Scientist: A methionine flanked by alanine and isoleucine makes a greasy spot among the glutamates of this largely helical target, a DUF342 domain-containing protein from Streptosporangiales. The binder is an antibody Fv, numbered sequentially along each chain.

The target sequence: MSIEDEIRQVEEDLARLRAENKDMRDQIRTMGATDQIEISAMISQSDEQLELIAELERRRDRLMEKQKEEGAH

The starting design: VH: QVQLVQSGAEVKKPGASVKVSCRASGYTITNLPISWVRQAPGQGLEWMGWIDLNNTNTDYSQKLQGRVTMTTDTSTNTVYMELRTLQSDDTAVYYCARSIIFFLLGRLFLQITVWGQGTTVTVSS VL: DVVMTQSPLSLPVTLGQPASISCRSSQSLYSIFARWYTNWFQQGPGQSPRRLIYKTSKRSSGVPDRFSGSGSGTDFTLKISRVEAEDVGVYYCMQNLDTPPTFGGGTKVEIK

Predicted starting complex, target first:
Amino acid sequence: MSIEDEIRQVEEDLARLRAENKDMRDQIRTMGATDQIEISAMISQSDEQLELIAELERRRDRLMEKQKEEGAH
Amino acid sequence: QVQLVQSGAEVKKPGASVKVSCRASGYTITNLPISWVRQAPGQGLEWMGWIDLNNTNTDYSQKLQGRVTMTTDTSTNTVYMELRTLQSDDTAVYYCARSIIFFLLGRLFLQITVWGQGTTVTVSS
Amino acid sequence: DVVMTQSPLSLPVTLGQPASISCRSSQSLYSIFARWYTNWFQQGPGQSPRRLIYKTSKRSSGVPDRFSGSGSGTDFTLKISRVEAEDVGVYYCMQNLDTPPTFGGGTKVEIK
Repeated sequence: MSIEDEIRQVEEDLARLRAENKDMRDQIRTMGATDQIEISAMISQSDEQLELIAELERRRDRLMEKQKEEGAH
Repeated sequence: QVQLVQSGAEVKKPGASVKVSCRASGYTITNLPISWVRQAPGQGLEWMGWIDLNNTNTDYSQKLQGRVTMTTDTSTNTVYMELRTLQSDDTAVYYCARSIIFFLLGRLFLQITVWGQGTTVTVSS
Repeated sequence: DVVMTQSPLSLPVTLGQPASISCRSSQSLYSIFARWYTNWFQQGPGQSPRRLIYKTSKRSSGVPDRFSGSGSGTDFTLKISRVEAEDVGVYYCMQNLDTPPTFGGGTKVEIK
């Protein structure tokens, strides 16, 4: 897989994860105030999704640097 | 506090149906899905399916497809599970359980969080 | 369906001693999502199940630190560092990576 293909795959994964995280946050917004344990669990899940997003963002940035290095002659 | 209170024990004959109720308090059933899980005597836990009113979806285990129906009454904050064409191996404790459904890269994840007290259904001739 | 295999089926333990329960999945649970592929439940006599551990190693609210979970790939473990009388019951692992969610067959912990 080329560096270009890897960057594209990571960007597709990021777009999907961001949409899925937005859907989780939207679900949290519809929950009642009396549901504290479940709200806390869902916030924790949303935070774990953000951590995964951050990990993939770092991988994308590393791939972009590598692509830039290969493009320099 | 979230509680799930189920209907009482049932004794049924083979071929009959049973409809178990699960009333939620402390949350509204349109906010999070409800799963049903059963436990036959001396056996482990078996997931039966879930109902999610936020997306108007149900999903039933393939083993029970065609025999199980899950419905709701939002005015009473209650979910129902009906199991038809009962046989002796349907004898079990039936639990409703609140669930969280989410997706990661298109894969569905389900967490089971708060359980009802269980409903014993005995199927005997 | 993912099959979850628990061992042992029965675990007699002495009060104050450690206990360890194993769970093996029939498929590798994807490592980028490692945090979500197992849960552990405790079911006391005559009681409904209670979640102890989620995301393989996270304790649910109100669960004592003597309970810990670990594992990756296909092999997962629940440990009780010092068994107390209240820990008697049946313990189940569950995978929630793939639909349908599936449970292990259970491990009965009892005091000898």

How do they meet?

Colleague: Every structure and binding outcome here is a computer prediction, not a measurement. Heavy-chain CDR-H3 lies along the target's helices, CDR-H1 reaches the loop around target Thr34, and the light chain meets target Gln45 through Leu52. Each candidate is compared with the template, the best design so far.

Scientist: Does heavy-chain Leu105Ser leave binding better or worse?

Colleague: Far worse, by prediction. This CDR-H3 leucine rests against target Asp13, Arg16 and Leu17, while its backbone hydrogen-bonds to Arg16 and Glu20. With serine, no reliable pose emerges, probably because so small and polar a side chain cannot cover that surface.

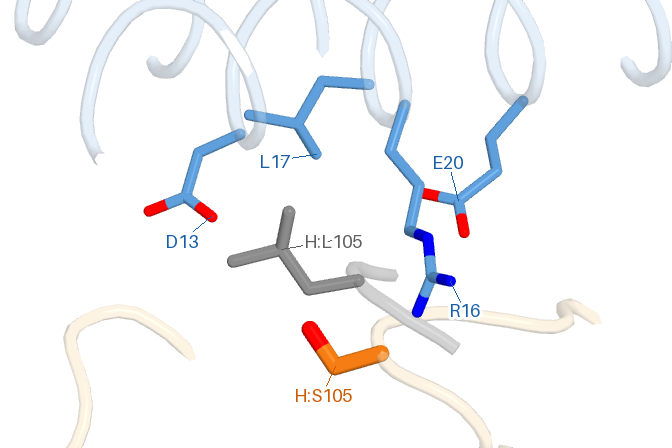
Heavy-chain Leu105Ser by target Asp13, Arg16, Leu17 and Glu20, with the old side chain gray, the new one orange and target residues blue. Dashes in these pictures mark polar contacts in a single prediction; the text follows the consensus of the predictions, so the two can differ.

Scientist: Do heavy-chain Leu105Trp and Thr113Ile, with light-chain Trp36Tyr, hurt or help?

Colleague: They hurt predicted binding, and the pose is uncertain. Tryptophan may be too bulky for the leucine's place, and isoleucine lacks the hydroxyl that heavy-chain Thr113 offers target Glu38. Light-chain Trp36 has no stable contact to lose. The blame can't be divided.

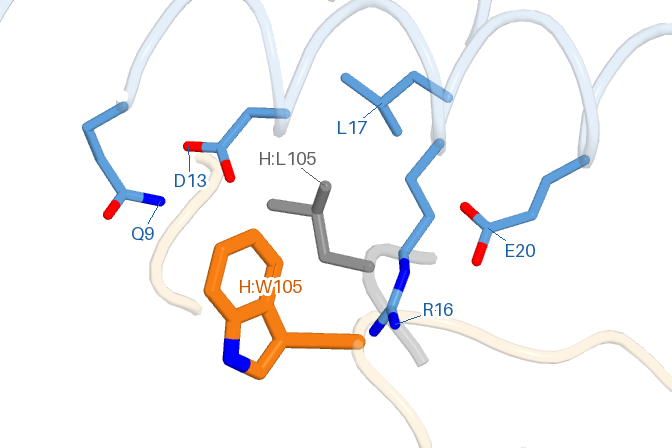
Heavy-chain Leu105Trp overlaid on the template's pose, near target Asp13, Arg16, Leu17 and Glu20.

Scientist: Is heavy-chain Gly106Pro an improvement or a regression?

Colleague: A predicted regression. The glycine's backbone hydrogen-bonds to target Glu20. Proline has no amide hydrogen to donate and stiffens the loop, either of which could explain why the complex can't be placed with confidence.

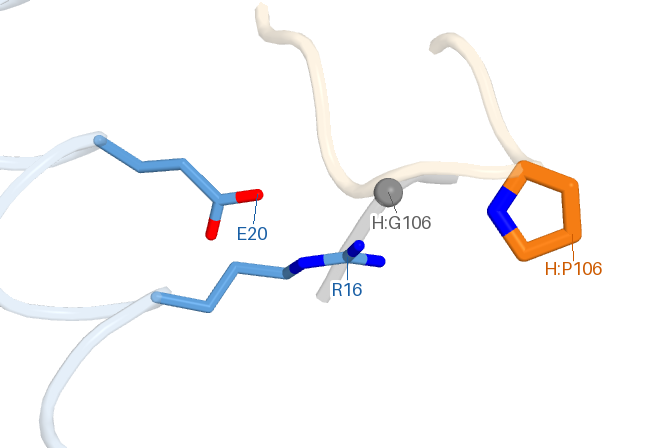
Heavy-chain Gly106Pro overlaid on the template's pose, beside target Arg16 and Glu20.

Scientist: Give me a call on heavy-chain Leu105Glu: keep, cut or indifferent?

Colleague: Cut; modelled binding falls sharply, with no dependable pose. Target Arg16 could pair with a carboxylate, but Asp13 and Glu20 would likely repel it, and Leu17 would lose its nonpolar partner.

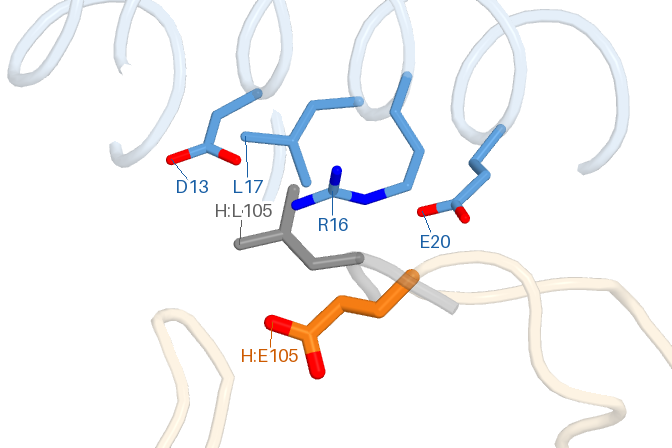
Heavy-chain Leu105Glu among target Asp13, Arg16, Leu17 and Glu20.

Scientist: Do heavy-chain Leu104His and Leu105Trp raise binding?

Colleague: They don't; the prediction is lower. Heavy-chain Leu104 lies against target Gln49, so two packing leucines give way to rings, and the docking becomes doubtful. Both candidates with this tryptophan fare poorly, though neither tests it alone.

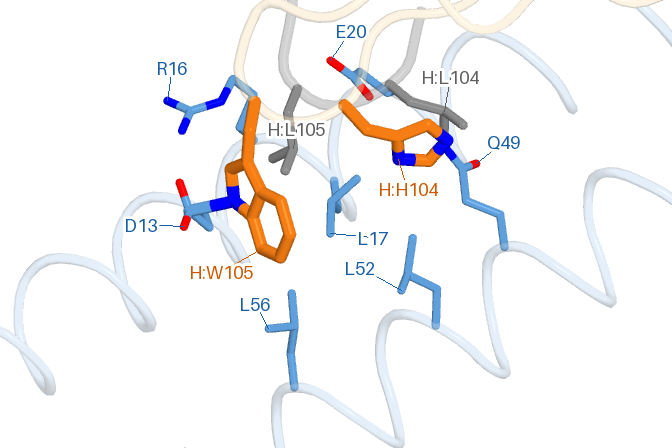
Heavy-chain Leu104His and Leu105Trp, with target Arg16, Leu17, Glu20, Gln49 and Leu52.

Scientist: Is the version with heavy-chain Tyr27Trp, Asn31Met and Phe102Leu a better binder?

Colleague: No, it's expected to be poorer, and its pose is unresolved. In CDR-H1, Tyr27 only grazes target Asp35, but Asn31 hydrogen-bonds to the backbone of target Thr30, which methionine's side chain can't mimic. In CDR-H3, leucine offers less surface than Phe102 lays on target Met24 and Gln45. Any of these could matter.

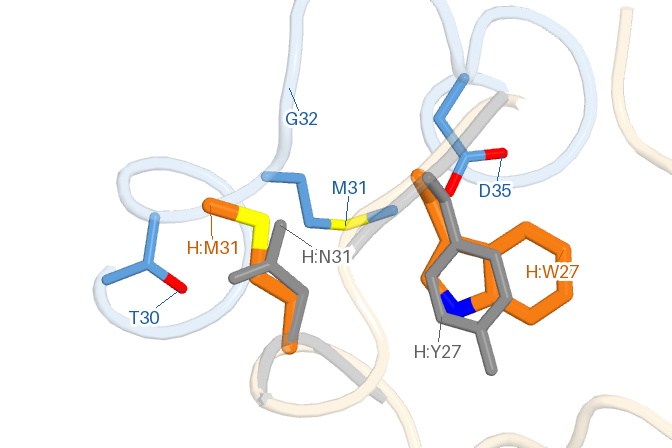
Heavy-chain Tyr27Trp and Asn31Met overlaid on the template's pose, near target Thr30, Met31 and Asp35.

Scientist: Is binding better or worse with heavy-chain Leu32Phe?

Colleague: Neither; predicted binding is about equal, so the template stays. This CDR-H1 leucine touches target Met31, Glu38 and Met42, whereas phenylalanine holds no lasting contact. Elsewhere, light-chain Trp36 gains a hydrogen bond to target Glu48, and light-chain Arg35 loses its salt bridge to target Glu51. The changes may roughly cancel.

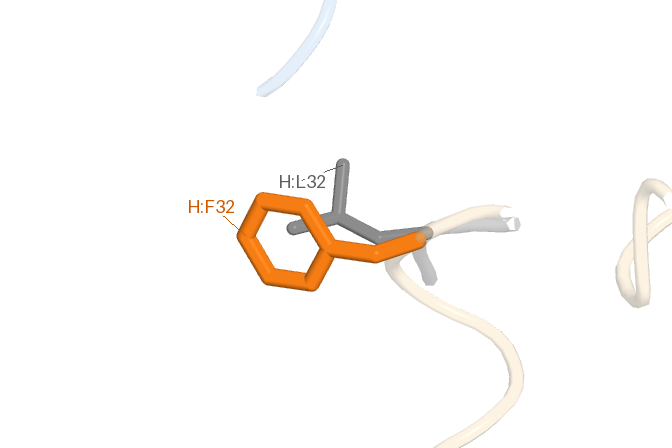
Heavy-chain Leu32Phe, with the old binder laid onto the new pose and no target residue close enough to draw.

Scientist: Do heavy-chain Asn31His and Ile100Ser, plus light-chain Lys55Arg, hurt or help?

Colleague: They hurt, in the model, and leave no trustworthy pose. Heavy-chain Ile100 covers target Glu38 and Met42, a job serine seems too small for. The other mutations alter the hydrogen-bond partners of target Thr30 and Gln45, so the cause stays open.

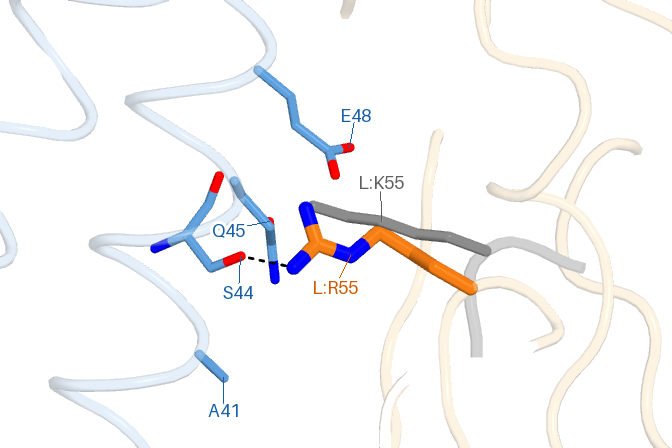
Light-chain Lys55Arg near target Ala41, Ser44, Gln45 and Glu48.

Scientist: Improvement or regression for heavy-chain Leu104Phe and Gly106Ser with light-chain Arg35Tyr?

Colleague: A computed regression, without a settled pose. Light-chain Arg35, in CDR-L1, forms salt bridges with target Glu48 and Glu51, which neutral tyrosine cannot. The heavy-chain mutations add bulk by target Gln49 and Glu20, and may contribute too.

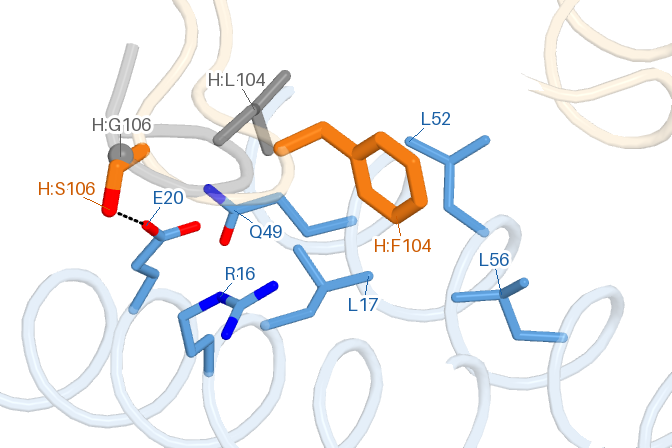
Heavy-chain Leu104Phe and Gly106Ser, with target Arg16, Glu20, Gln49 and Leu52.

Scientist: Keep or cut heavy-chain Phe102Asp with Thr113Pro?

Colleague: Cut; predicted binding worsens and the pose is unclear. Aspartate puts a charge where a ring meets target Met24 and Gln45, while proline removes the hydroxyl that bonds to target Glu38. Either could be costly.

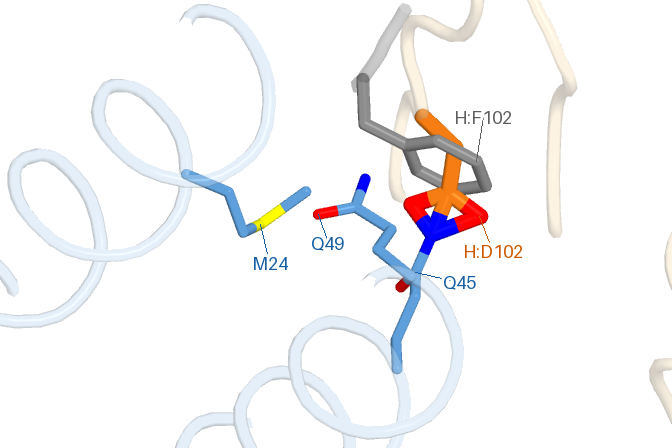
Heavy-chain Phe102Asp facing target Met24, Gln45 and Gln49.

Scientist: Does light-chain Tyr54Trp raise binding?

Colleague: It does, in the prediction, and this becomes the template. The tyrosine, a framework residue beside CDR-L2, makes no consistent contact. Tryptophan packs against target Ala41 and Ser44, whose small side chains plausibly leave room for its larger ring system.

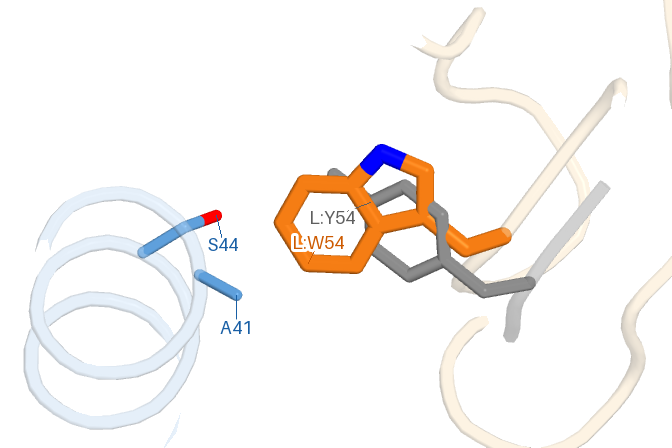
Light-chain Tyr54Trp beside target Ala41 and Ser44.

Scientist: Does heavy-chain Ile100Phe with light-chain Trp36Asn make a better binder?

Colleague: Yes, it's predicted to, and both carry forward. Heavy-chain position 100 trades target Glu38 for Ala41 while keeping Met42, a more uniformly nonpolar setting that should suit a ring. Light-chain Trp36, which in this template packs against and hydrogen-bonds to target Glu48, gives way to an asparagine with no regular contact. The ring is a tempting explanation, but neither mutation is tested alone.

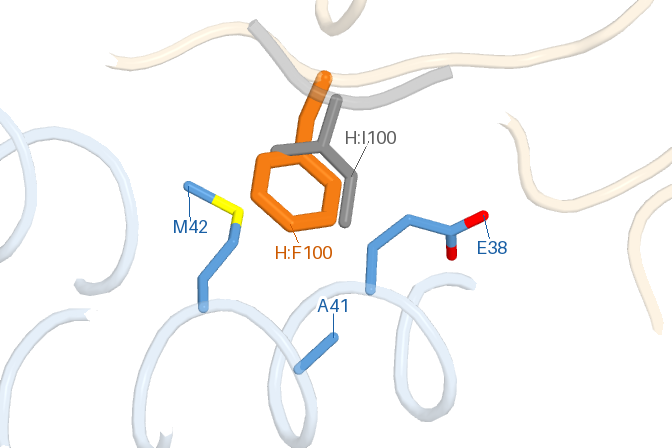
Heavy-chain Ile100Phe among target Glu38, Ala41 and Met42.

Scientist: Better or worse with heavy-chain Phe100Arg, Gly106Leu and Leu110Tyr?

Colleague: Much worse, as modelled, with no convincing pose. Arginine brings charge to target Ala41 and Met42, and leucine may distort the backbone that bonds to target Glu20. Heavy-chain Leu110 has no persistent contact, though it could shape the loop. Their effects can't be separated.

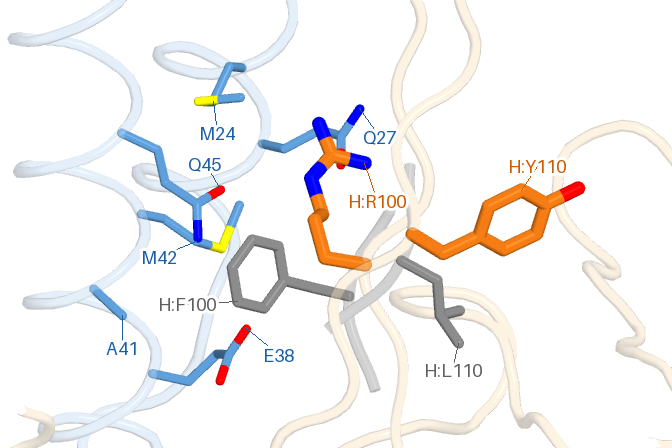
Heavy-chain Phe100Arg and Leu110Tyr, with target Met24, Glu38, Ala41, Met42 and Gln45.

Scientist: Does heavy-chain Phe100Lys alone hurt or help?

Colleague: It hurts predicted binding badly. The packing on target Ala41 and Met42 disappears, the binder adopts another pose, and lysine merely brushes target Ser44. Acidic as the target is, this spot appears to want a hydrophobe, which fits the serine and arginine candidates too.

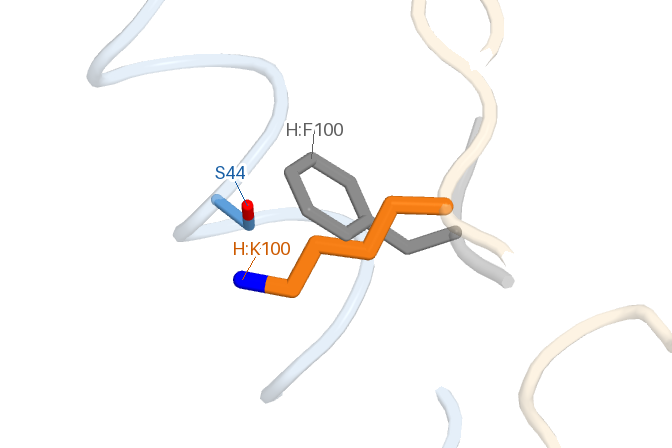
Heavy-chain Phe100Lys near target Ser44, with the old binder laid onto the new pose.

Scientist: Is heavy-chain Leu32Tyr an improvement or a regression?

Colleague: A large predicted regression. Tyrosine keeps the leucine's contact with target Glu38, loses Met31 and hydrogen-bonds to Asp35. Meanwhile, heavy-chain Arg98 loses its salt bridge to that aspartate and its packing on Glu38. Heavy-chain Phe100 and Thr113 pick up target Glu38 and Ile37, respectively, apparently without compensating. Since phenylalanine is tolerated here, albeit on an earlier template, the hydroxyl may be displacing the arginine.

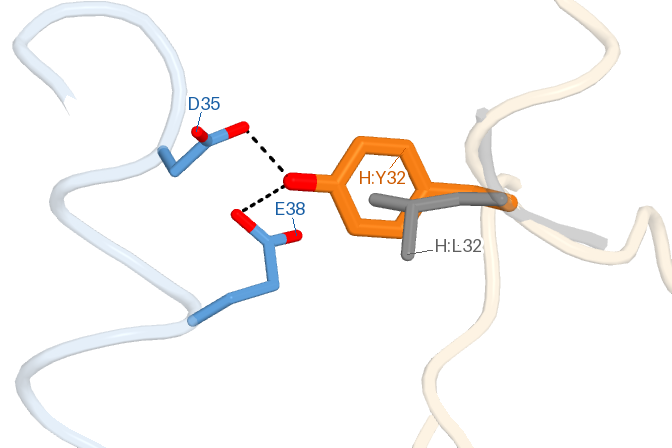
Heavy-chain Leu32Tyr by target Asp35 and Glu38, with the old binder laid onto the new pose.

Scientist: What's the call on heavy-chain Leu105Pro?

Colleague: Cut; computed binding drops steeply and no firm pose remains. Proline is nonpolar, but probably lacks leucine's reach toward target Asp13, Arg16 and Leu17, and it constrains a backbone that bonds to Arg16 and Glu20.

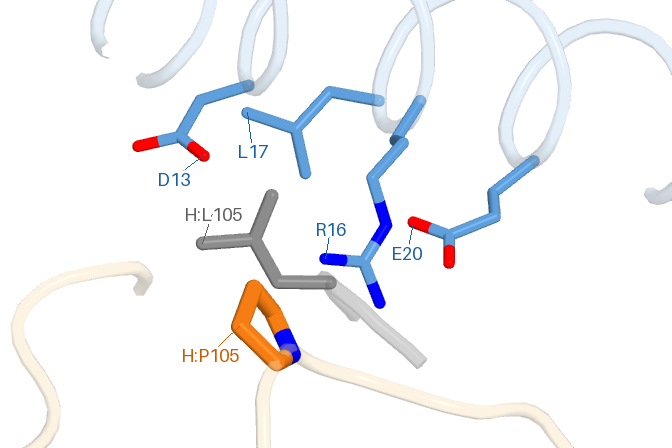
Heavy-chain Leu105Pro overlaid on the template's pose, near target Asp13, Arg16, Leu17 and Glu20.

Scientist: Does heavy-chain Phe102Asn raise binding?

Colleague: It doesn't; it greatly lowers predicted binding and leaves the pose in doubt. A short amide seems a poor substitute for a ring spanning target Met24 and Gln45. This single mutation supports what the leucine and aspartate combinations only suggest: the position favors a broad nonpolar face.

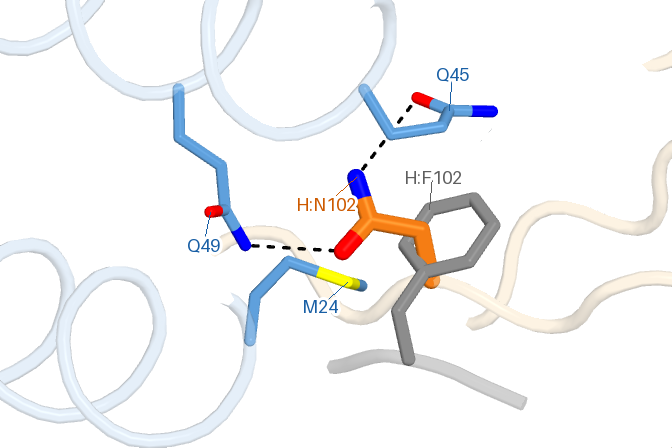
Heavy-chain Phe102Asn facing target Met24, Gln45 and Gln49.

Scientist: Is the candidate with heavy-chain Gly26Glu and Phe103Tyr, plus light-chain Lys58Arg, the better binder?

Colleague: Yes, by prediction, and all three join the template. In CDR-L2, the lysine scarcely reaches target Ser44, whereas arginine forms salt bridges with Glu48 and Glu51, a natural match for that acidic patch. Heavy-chain Glu26 packs on target Thr34 in place of glycine's backbone hydrogen bond, and heavy-chain Tyr103 keeps the ring against target Glu20.

Other contacts shift too. Heavy-chain Gln1 bonds to the backbone of target Gln36, while heavy-chain Thr113 releases target Glu38. Heavy-chain Phe100 and light-chain Trp54 both gain target Gln45, and the tryptophan leaves target Ala41. No single mutation can take the credit.

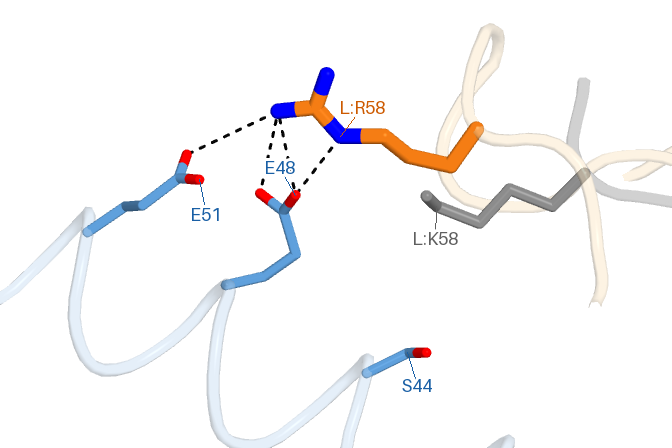
Light-chain Lys58Arg with target Ser44, Glu48 and Glu51.

Scientist: Which design is best overall?

Colleague: That one, predicted to bind far better than the start, with a confidently modelled interface. It carries heavy-chain Gly26Glu, Ile100Phe and Phe103Tyr, and light-chain Trp36Asn, Tyr54Trp and Lys58Arg.

Its sequence: VH: QVQLVQSGAEVKKPGASVKVSCRASEYTITNLPISWVRQAPGQGLEWMGWIDLNNTNTDYSQKLQGRVTMTTDTSTNTVYMELRTLQSDDTAVYYCARSFIFYLLGRLFLQITVWGQGTTVTVSS VL: DVVMTQSPLSLPVTLGQPASISCRSSQSLYSIFARNYTNWFQQGPGQSPRRLIWKTSRRSSGVPDRFSGSGSGTDFTLKISRVEAEDVGVYYCMQNLDTPPTFGGGTKVEIK

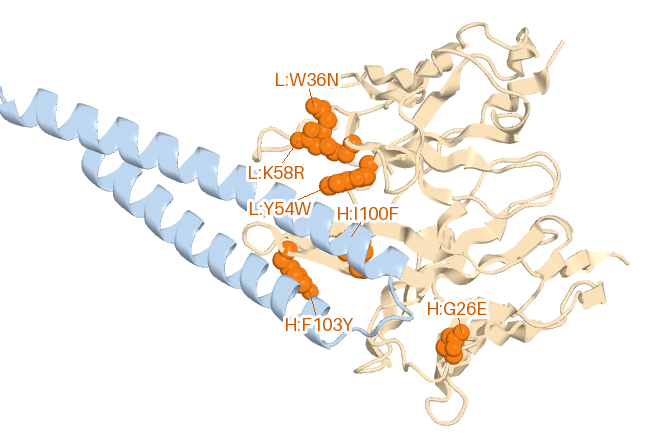
The final complex, with the target pale blue, the binder pale orange and side chains that differ from the start as orange spheres.

Scientist: So what does this target want from a binder?

Colleague: The predictions favor nonpolar packing at the center and positive charge at the acidic edges. On the heavy chain, that means Phe100 and Phe102 over target Met24, Ala41, Met42 and Gln45, Leu105 against target Asp13, Arg16 and Leu17, and the backbone of Leu105 and Gly106 free to bond to target Glu20. Heavy-chain Arg98 pairs with target Asp35 and Glu38.

On the light chain, they favor a large aromatic at 54, along target Ser44, Gln45 and Glu48. The best design also has basic side chains at 35, 55 and 58 facing target Glu48, Glu51 and Glu55, though none of these is tested alone.

On the heavy chain, they disfavor polar or charged replacements at 100, 102 and 105, proline at 105 or 106, and tyrosine at 32, where a new hydrogen bond comes with the loss of a salt bridge.